The target was EF-hand calcium-binding domain-containing protein 2, isoform X3, from Drosophila.

Target sequence: MEVGVTLNNELETQIAEAFCIFDTHGDKYIDTRNVGHVLRFLGCVPSEKEVQEVIKATESVSYSGESHLTKFVTHVSQLLMDRHYYPQNGTSLDRKAFRGL

Starting binder sequence: SSELEEVKARLNDSLDLIREILENVENDGFNPKNFSKEEYKEIKKIFVDAFIRFDEAFFGADPSDPSGSDYGEPFRDFIRLMREIFRLFRRAQ

All structures and outcomes were computational predictions, and none was measured in an assay.

In the first trial, Phe51→Arg + Ile79→Leu was predicted to be a strongly affinity-reducing change. In the starting binder, Phe51 of helix 2 lay against target Phe22, His37 and Phe41, and Ile79 of helix 3 also met Phe41. The variant could not be placed reliably on the target. Putting a charge into this largely aromatic patch was a plausible cause, although the two replacements were not separated. The starting design remained the running best.

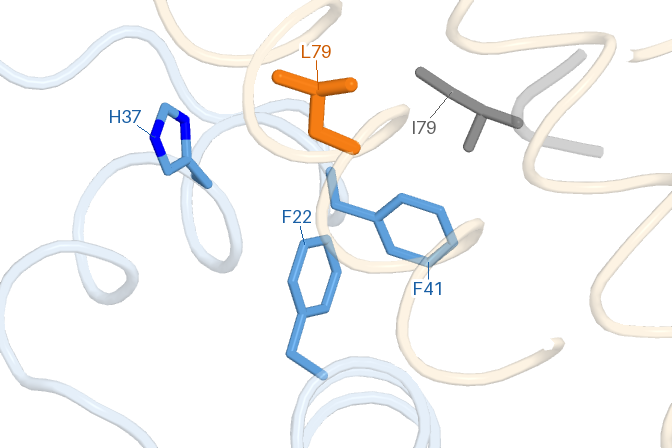
Ile79→Leu near target Phe22, His37 and Phe41, overlaid on the earlier pose, with the old side chain in gray, the new in orange and target residues in blue. Throughout, dashed lines are the polar contacts of just the one model drawn; some don't hold up in repeat predictions, and the text doesn't count them.

Ile52→Thr + Asp55→Thr, compared with the running best, was predicted to reduce affinity greatly. Both threonines, on binder helix 2, still reached target His37, and Thr55 kept the hydrogen bond to it. However, the salt bridge and packing that Asp55 had made with target Arg40 disappeared. The binder shifted, bringing its Phe47 against target Ile21 and Phe41. A short, neutral side chain probably could not substitute for the carboxylate beside Arg40.

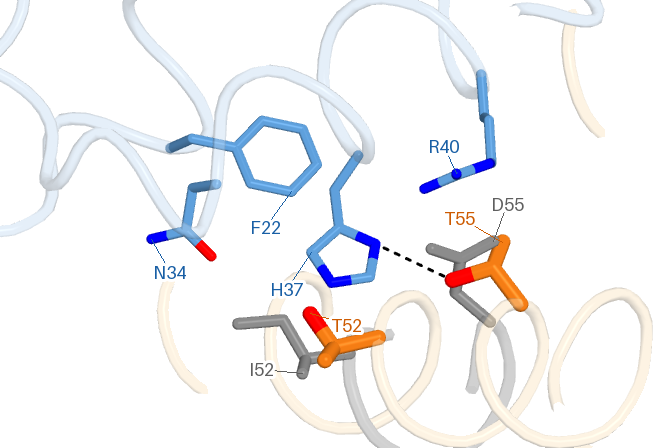
Ile52→Thr + Asp55→Thr with target Phe22, Asn34, His37 and Arg40.

In the Pro66→Met + Ile79→Phe variant, predicted recognition of the target was far poorer than in the running best. Binder loop position 66 made no lasting contact with either side chain. Phe79 reached target Leu42 as well as Phe41, but the pose moved, and binder Phe78 gained contact with Phe41 while binder Arg83 lost its packing there. The larger ring may have disturbed the fit around Phe41.

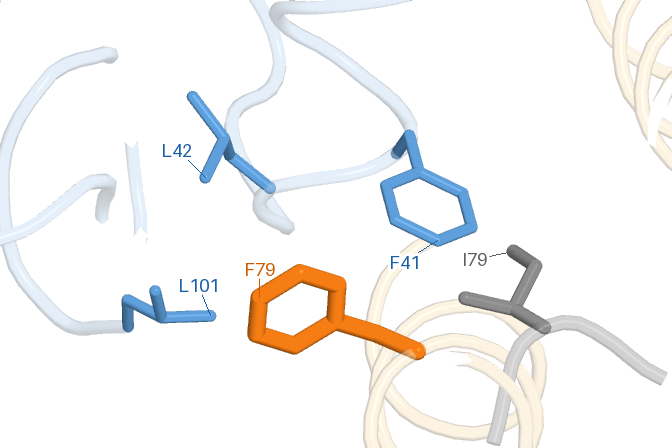
Ile79→Phe with target Phe41, Leu42 and Leu101.

Modelling of Val48→Ala + Met82→Phe indicated severely impaired binding. On binder helix 2, Val48 had touched target Ile21, Phe22 and Thr24, whereas the smaller alanine missed Thr24. On helix 3, Phe82 lay against target Ile21 instead of Phe41. In the altered pose, binder Arg83 also exchanged its packing on Phe41 for target Gln14, and binder Phe86 reached Glu17. These new contacts apparently did not make up for the thinner coverage of Phe41 and Thr24.

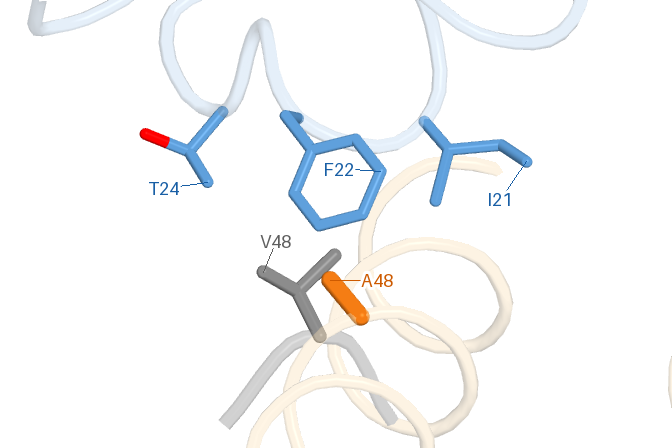
Val48→Ala with target Ile21, Phe22 and Thr24.

Val48→Met + Ser67→Tyr was of interest because it impaired predicted binding. Binder Met48 retained target Phe22 and Thr24 but lost Ile21, and the pose changed. Loop position 67 had no stable contact before or after. Since both alanine and methionine gave up part of what valine had touched, a compact, branched side chain seemed to suit position 48, although neither replacement was tried alone.

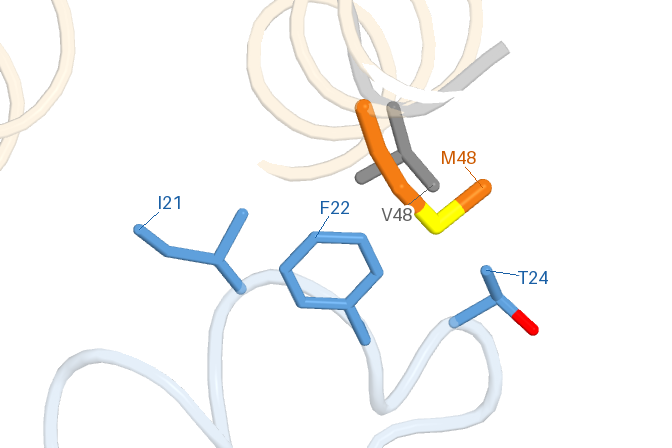
Val48→Met with target Ile21, Phe22 and Thr24.

Met82→Gln + Arg83→Phe was, in the model, a sharply affinity-reducing change. Binder Gln82 still rested on target Phe41. Arg83 had both packed against that residue and donated a hydrogen bond to its backbone, which a phenyl ring cannot do, and Phe83 made no lasting contact. As the binder moved, it also lost the hydrogen bond from its Lys44 to the target Asp23 backbone and the salt bridge from its Arg87 to target Glu17. Fresh packing by binder Phe47 and Phe86 seemed insufficient compensation.

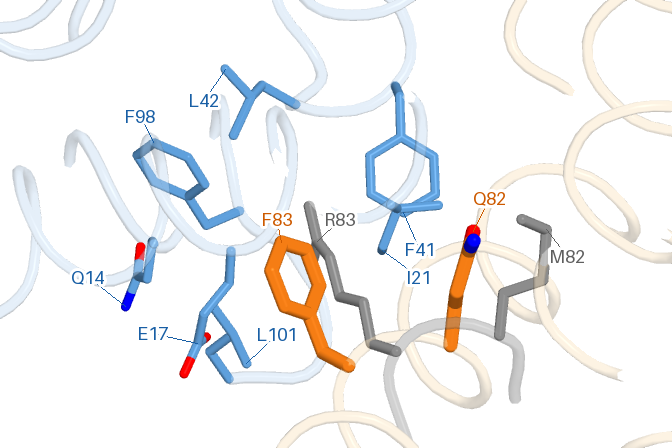
Met82→Gln + Arg83→Phe with target residues including Glu17, Ile21 and Phe41.

Lys44→Ile + Pro66→Lys was predicted to leave affinity roughly at the level of the running best. Lys44, on binder helix 2, had formed hydrogen bonds with the backbone of target Cys20 and Asp23 and packed against Ile21. Isoleucine only grazed Ile21, and position 66 again made no stable contact. Added packing by binder Phe86 on target Glu17 and Cys20, and by binder Arg87 on Glu17, may have offset the loss. The hydrogen bonds thus appeared dispensable here, but the variant was not carried forward.

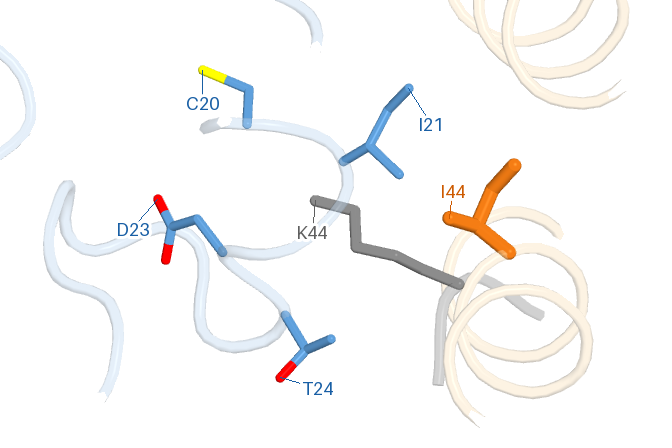
Lys44→Ile with target Cys20, Ile21, Asp23 and Thr24.

With Arg83→Trp + Phe86→His, computed recognition was poorer than in the running best. On binder helix 3, Trp83 spread across target Glu17, Ala18, Ile21 and Phe41, but lacked the arginine's hydrogen bond to the Phe41 backbone. His86 preserved the contact that phenylalanine had made with Ile21. Broader packing was therefore no guarantee of a gain, and the missing polar interaction or positive charge at position 83 may have mattered more.

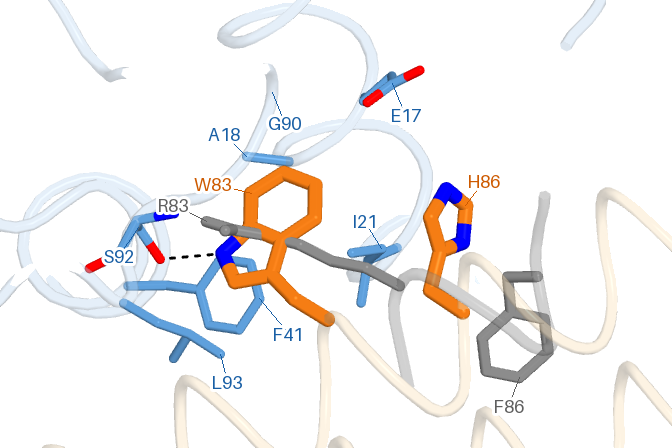
Arg83→Trp + Phe86→His with target residues including Glu17, Ala18, Ile21 and Phe41.

The prediction for Lys41→Leu + Phe86→Met was greatly impaired binding. Lys41, on binder helix 2, had only brushed target Thr24 and His25, and leucine brushed Thr24 alone. Binder Met86 remained against target Ile21. The replacements removed a charge at the edge of the interface and exchanged a rigid ring for a flexible chain, but the small differences in contacts did not explain so large a decline.

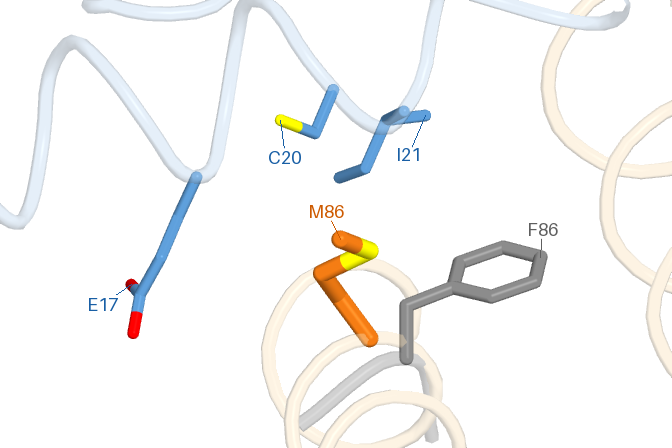
Phe86→Met with target Glu17, Cys20 and Ile21.

Gly29→Lys + Phe59→Val was of interest because it improved predicted binding. Binder loop position 29 formed no stable contact in either design. On helix 2, Val59 packed against target Arg40, as phenylalanine had, so an aromatic ring was not needed for that contact. The pose adjusted, and binder Arg87 added packing to its salt bridge with target Glu17. The smaller residue may have allowed better seating, but an indirect effect of Lys29 could not be excluded. Both replacements were carried forward as the new running best.

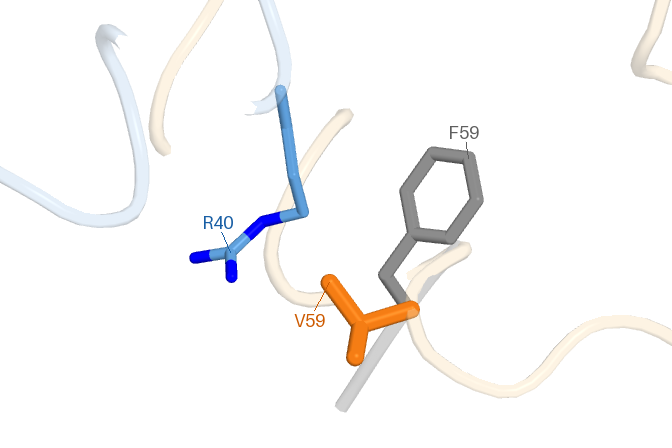
Phe59→Val with target Arg40.

Phe51→Thr + Met82→Tyr was computed to be a strongly affinity-reducing change, and no dependable pose was obtained. Threonine removed the binder ring that had met target Phe22, His37 and Phe41, while tyrosine introduced bulk and a hydroxyl where Met82 had touched Phe41. A gap at one position and crowding at the other could each have disrupted the hydrophobic center of the interface.

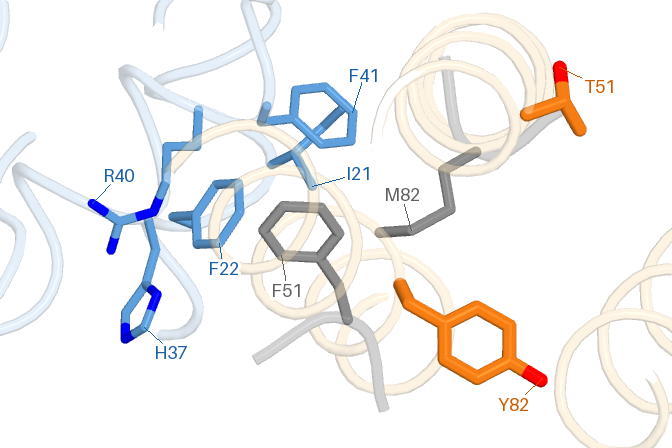
Phe51→Thr + Met82→Tyr, overlaid on the earlier pose, with target Ile21, Phe22, His37, Arg40 and Phe41.

Phe51→Asn + Ile79→Leu, relative to the running best, was expected to reduce affinity greatly. Once more, the model found no reliable placement for the binder. Arginine, threonine and asparagine at binder position 51 had now all accompanied this result, which suggested that the target's aromatic patch required a large nonpolar partner. Each had come with another replacement beside target Phe41, however, so the evidence was indirect.

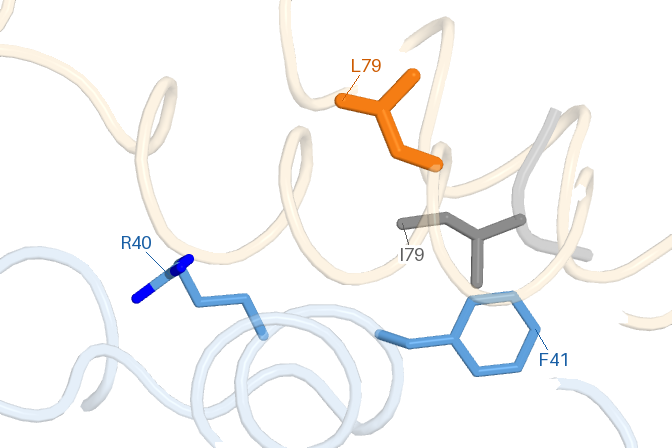
Ile79→Leu, overlaid on the earlier pose, with target Arg40 and Phe41.

In the Lys44→Tyr + Ile79→Leu variant, modelled recognition fell far below that of the running best. Binder Tyr44 packed on target Ile21 and formed a hydrogen bond with its backbone, in place of the lysine's bonds to Cys20 and Asp23. Leu79 still met target Phe41, but the binder shifted and its Arg87 no longer packed against target Glu17. Because those lysine bonds had earlier been lost without an overall penalty, the bulk of tyrosine or the different branching of leucine seemed a likelier cause.

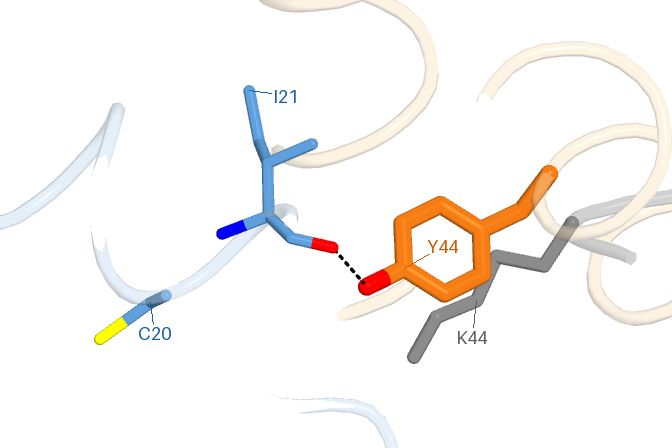
Lys44→Tyr, with the earlier binder overlaid on the new pose, beside target Cys20 and Ile21.

Modelling of Asp55→Glu + Pro66→Ile pointed to impaired binding. Binder Glu55 kept the hydrogen bond to target His37, the salt bridge to Arg40 and the packing on both, while Ile66 had no lasting contact. In the shifted pose, binder Lys45 reached target Thr24, but binder Glu56 lost His37 and Val59 lost Arg40. The extra methylene of glutamate may have held this end of helix 2 away from the target, suggesting that length mattered as well as charge.

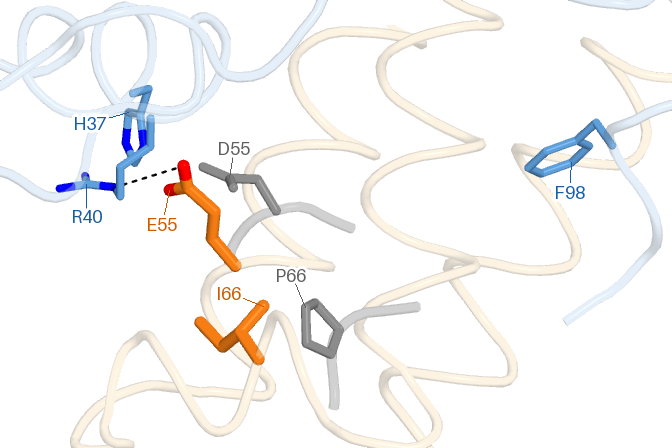
Asp55→Glu + Pro66→Ile with target His37, Arg40 and Phe98.

Met82→Phe + Phe86→Val was of interest because it weakened predicted binding. On binder helix 3, Phe82 retained target Phe41 and added Ile21, while Val86, one turn along, still touched Ile21. The pose moved, yet no lost contact accounted for the decline. Relocating the ring within this pair may simply have matched the target surface less well.

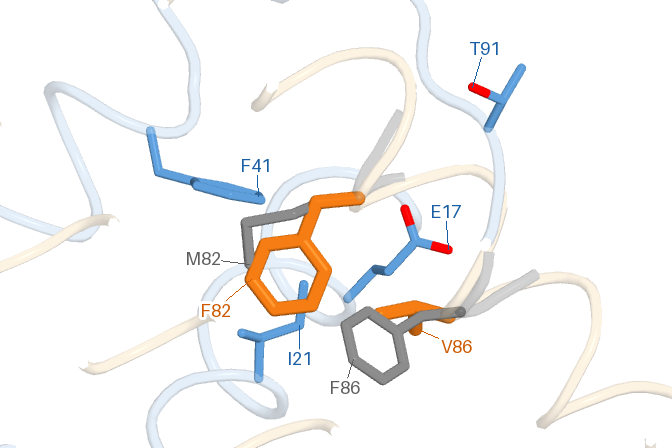
Met82→Phe + Phe86→Val, with the earlier binder overlaid on the new pose, beside target Glu17, Ile21, Phe41 and Thr91.

Phe30→Leu + Phe86→His was predicted to be an affinity-enhancing change. Binder loop position 30 made no stable target contact with either residue. In an adjusted pose, His86 kept target Ile21 and also reached Cys20. A smaller, more polar ring may have suited this site near target Glu17. His86 had also appeared in the poorer variant containing Trp83, so any benefit may have depended on retaining Arg83, or may have come indirectly from Leu30. Both replacements were carried forward.

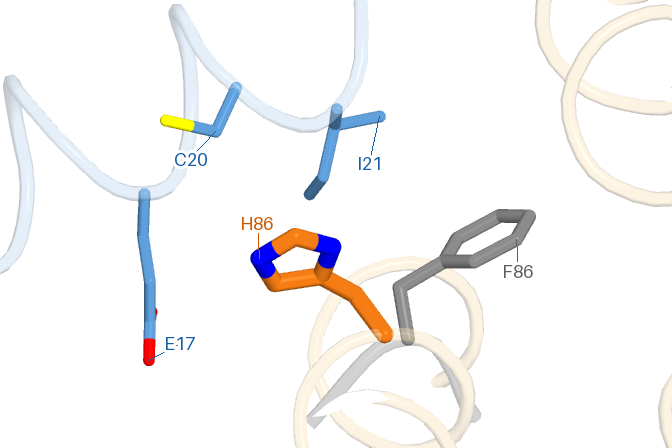
Phe86→His with target Glu17, Cys20 and Ile21.

This design was the best overall, with a confidently modelled interface and better predicted binding than the starting binder. It carried Gly29→Lys + Phe30→Leu + Phe59→Val + Phe86→His.

Final binder sequence: SSELEEVKARLNDSLDLIREILENVENDKLNPKNFSKEEYKEIKKIFVDAFIRFDEAFVGADPSDPSGSDYGEPFRDFIRLMREIHRLFRRAQ

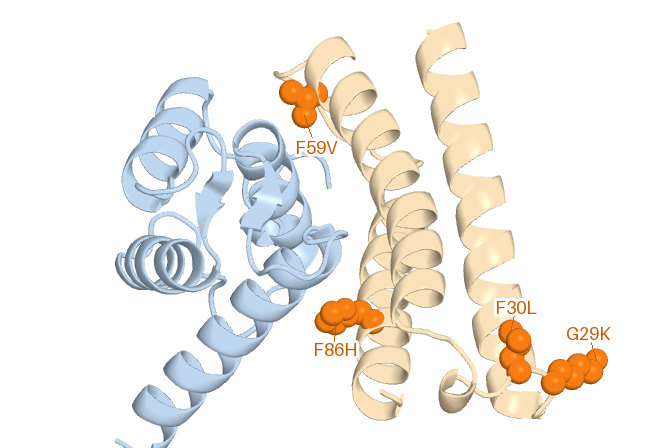
The whole final complex, with the target in pale blue, the binder in pale orange and side chains that differ from the start as orange spheres.

Although paired replacements limited conclusions about single positions, the predictions favored a closely fitted nonpolar center over target Ile21, Phe22, His37 and Phe41. Binder helix 2 supplied a compact Val48, an aromatic Phe51 and an aliphatic Ile52, and helix 3 supplied a β-branched Ile79 and a flexible Met82. Around this center, they favored a short acidic residue at binder position 55 for target His37 and Arg40, and arginines at 83 and 87. In the final model, both arginines formed salt bridges with target Glu17, and Arg83 still packed on Phe41. Binder Arg76 also paired with target Asp94, though that position was never varied.

At the margins, the preferred design had a small hydrophobic residue at binder position 59 and histidine at 86, while the hydrogen bonds of Lys44 appeared negotiable. The predictions disfavored variants with polar or charged residues at 51, aromatic residues at 79, 82 or 83, leucine at 79, a smaller or longer side chain at 48, or a neutral or lengthened one at 55.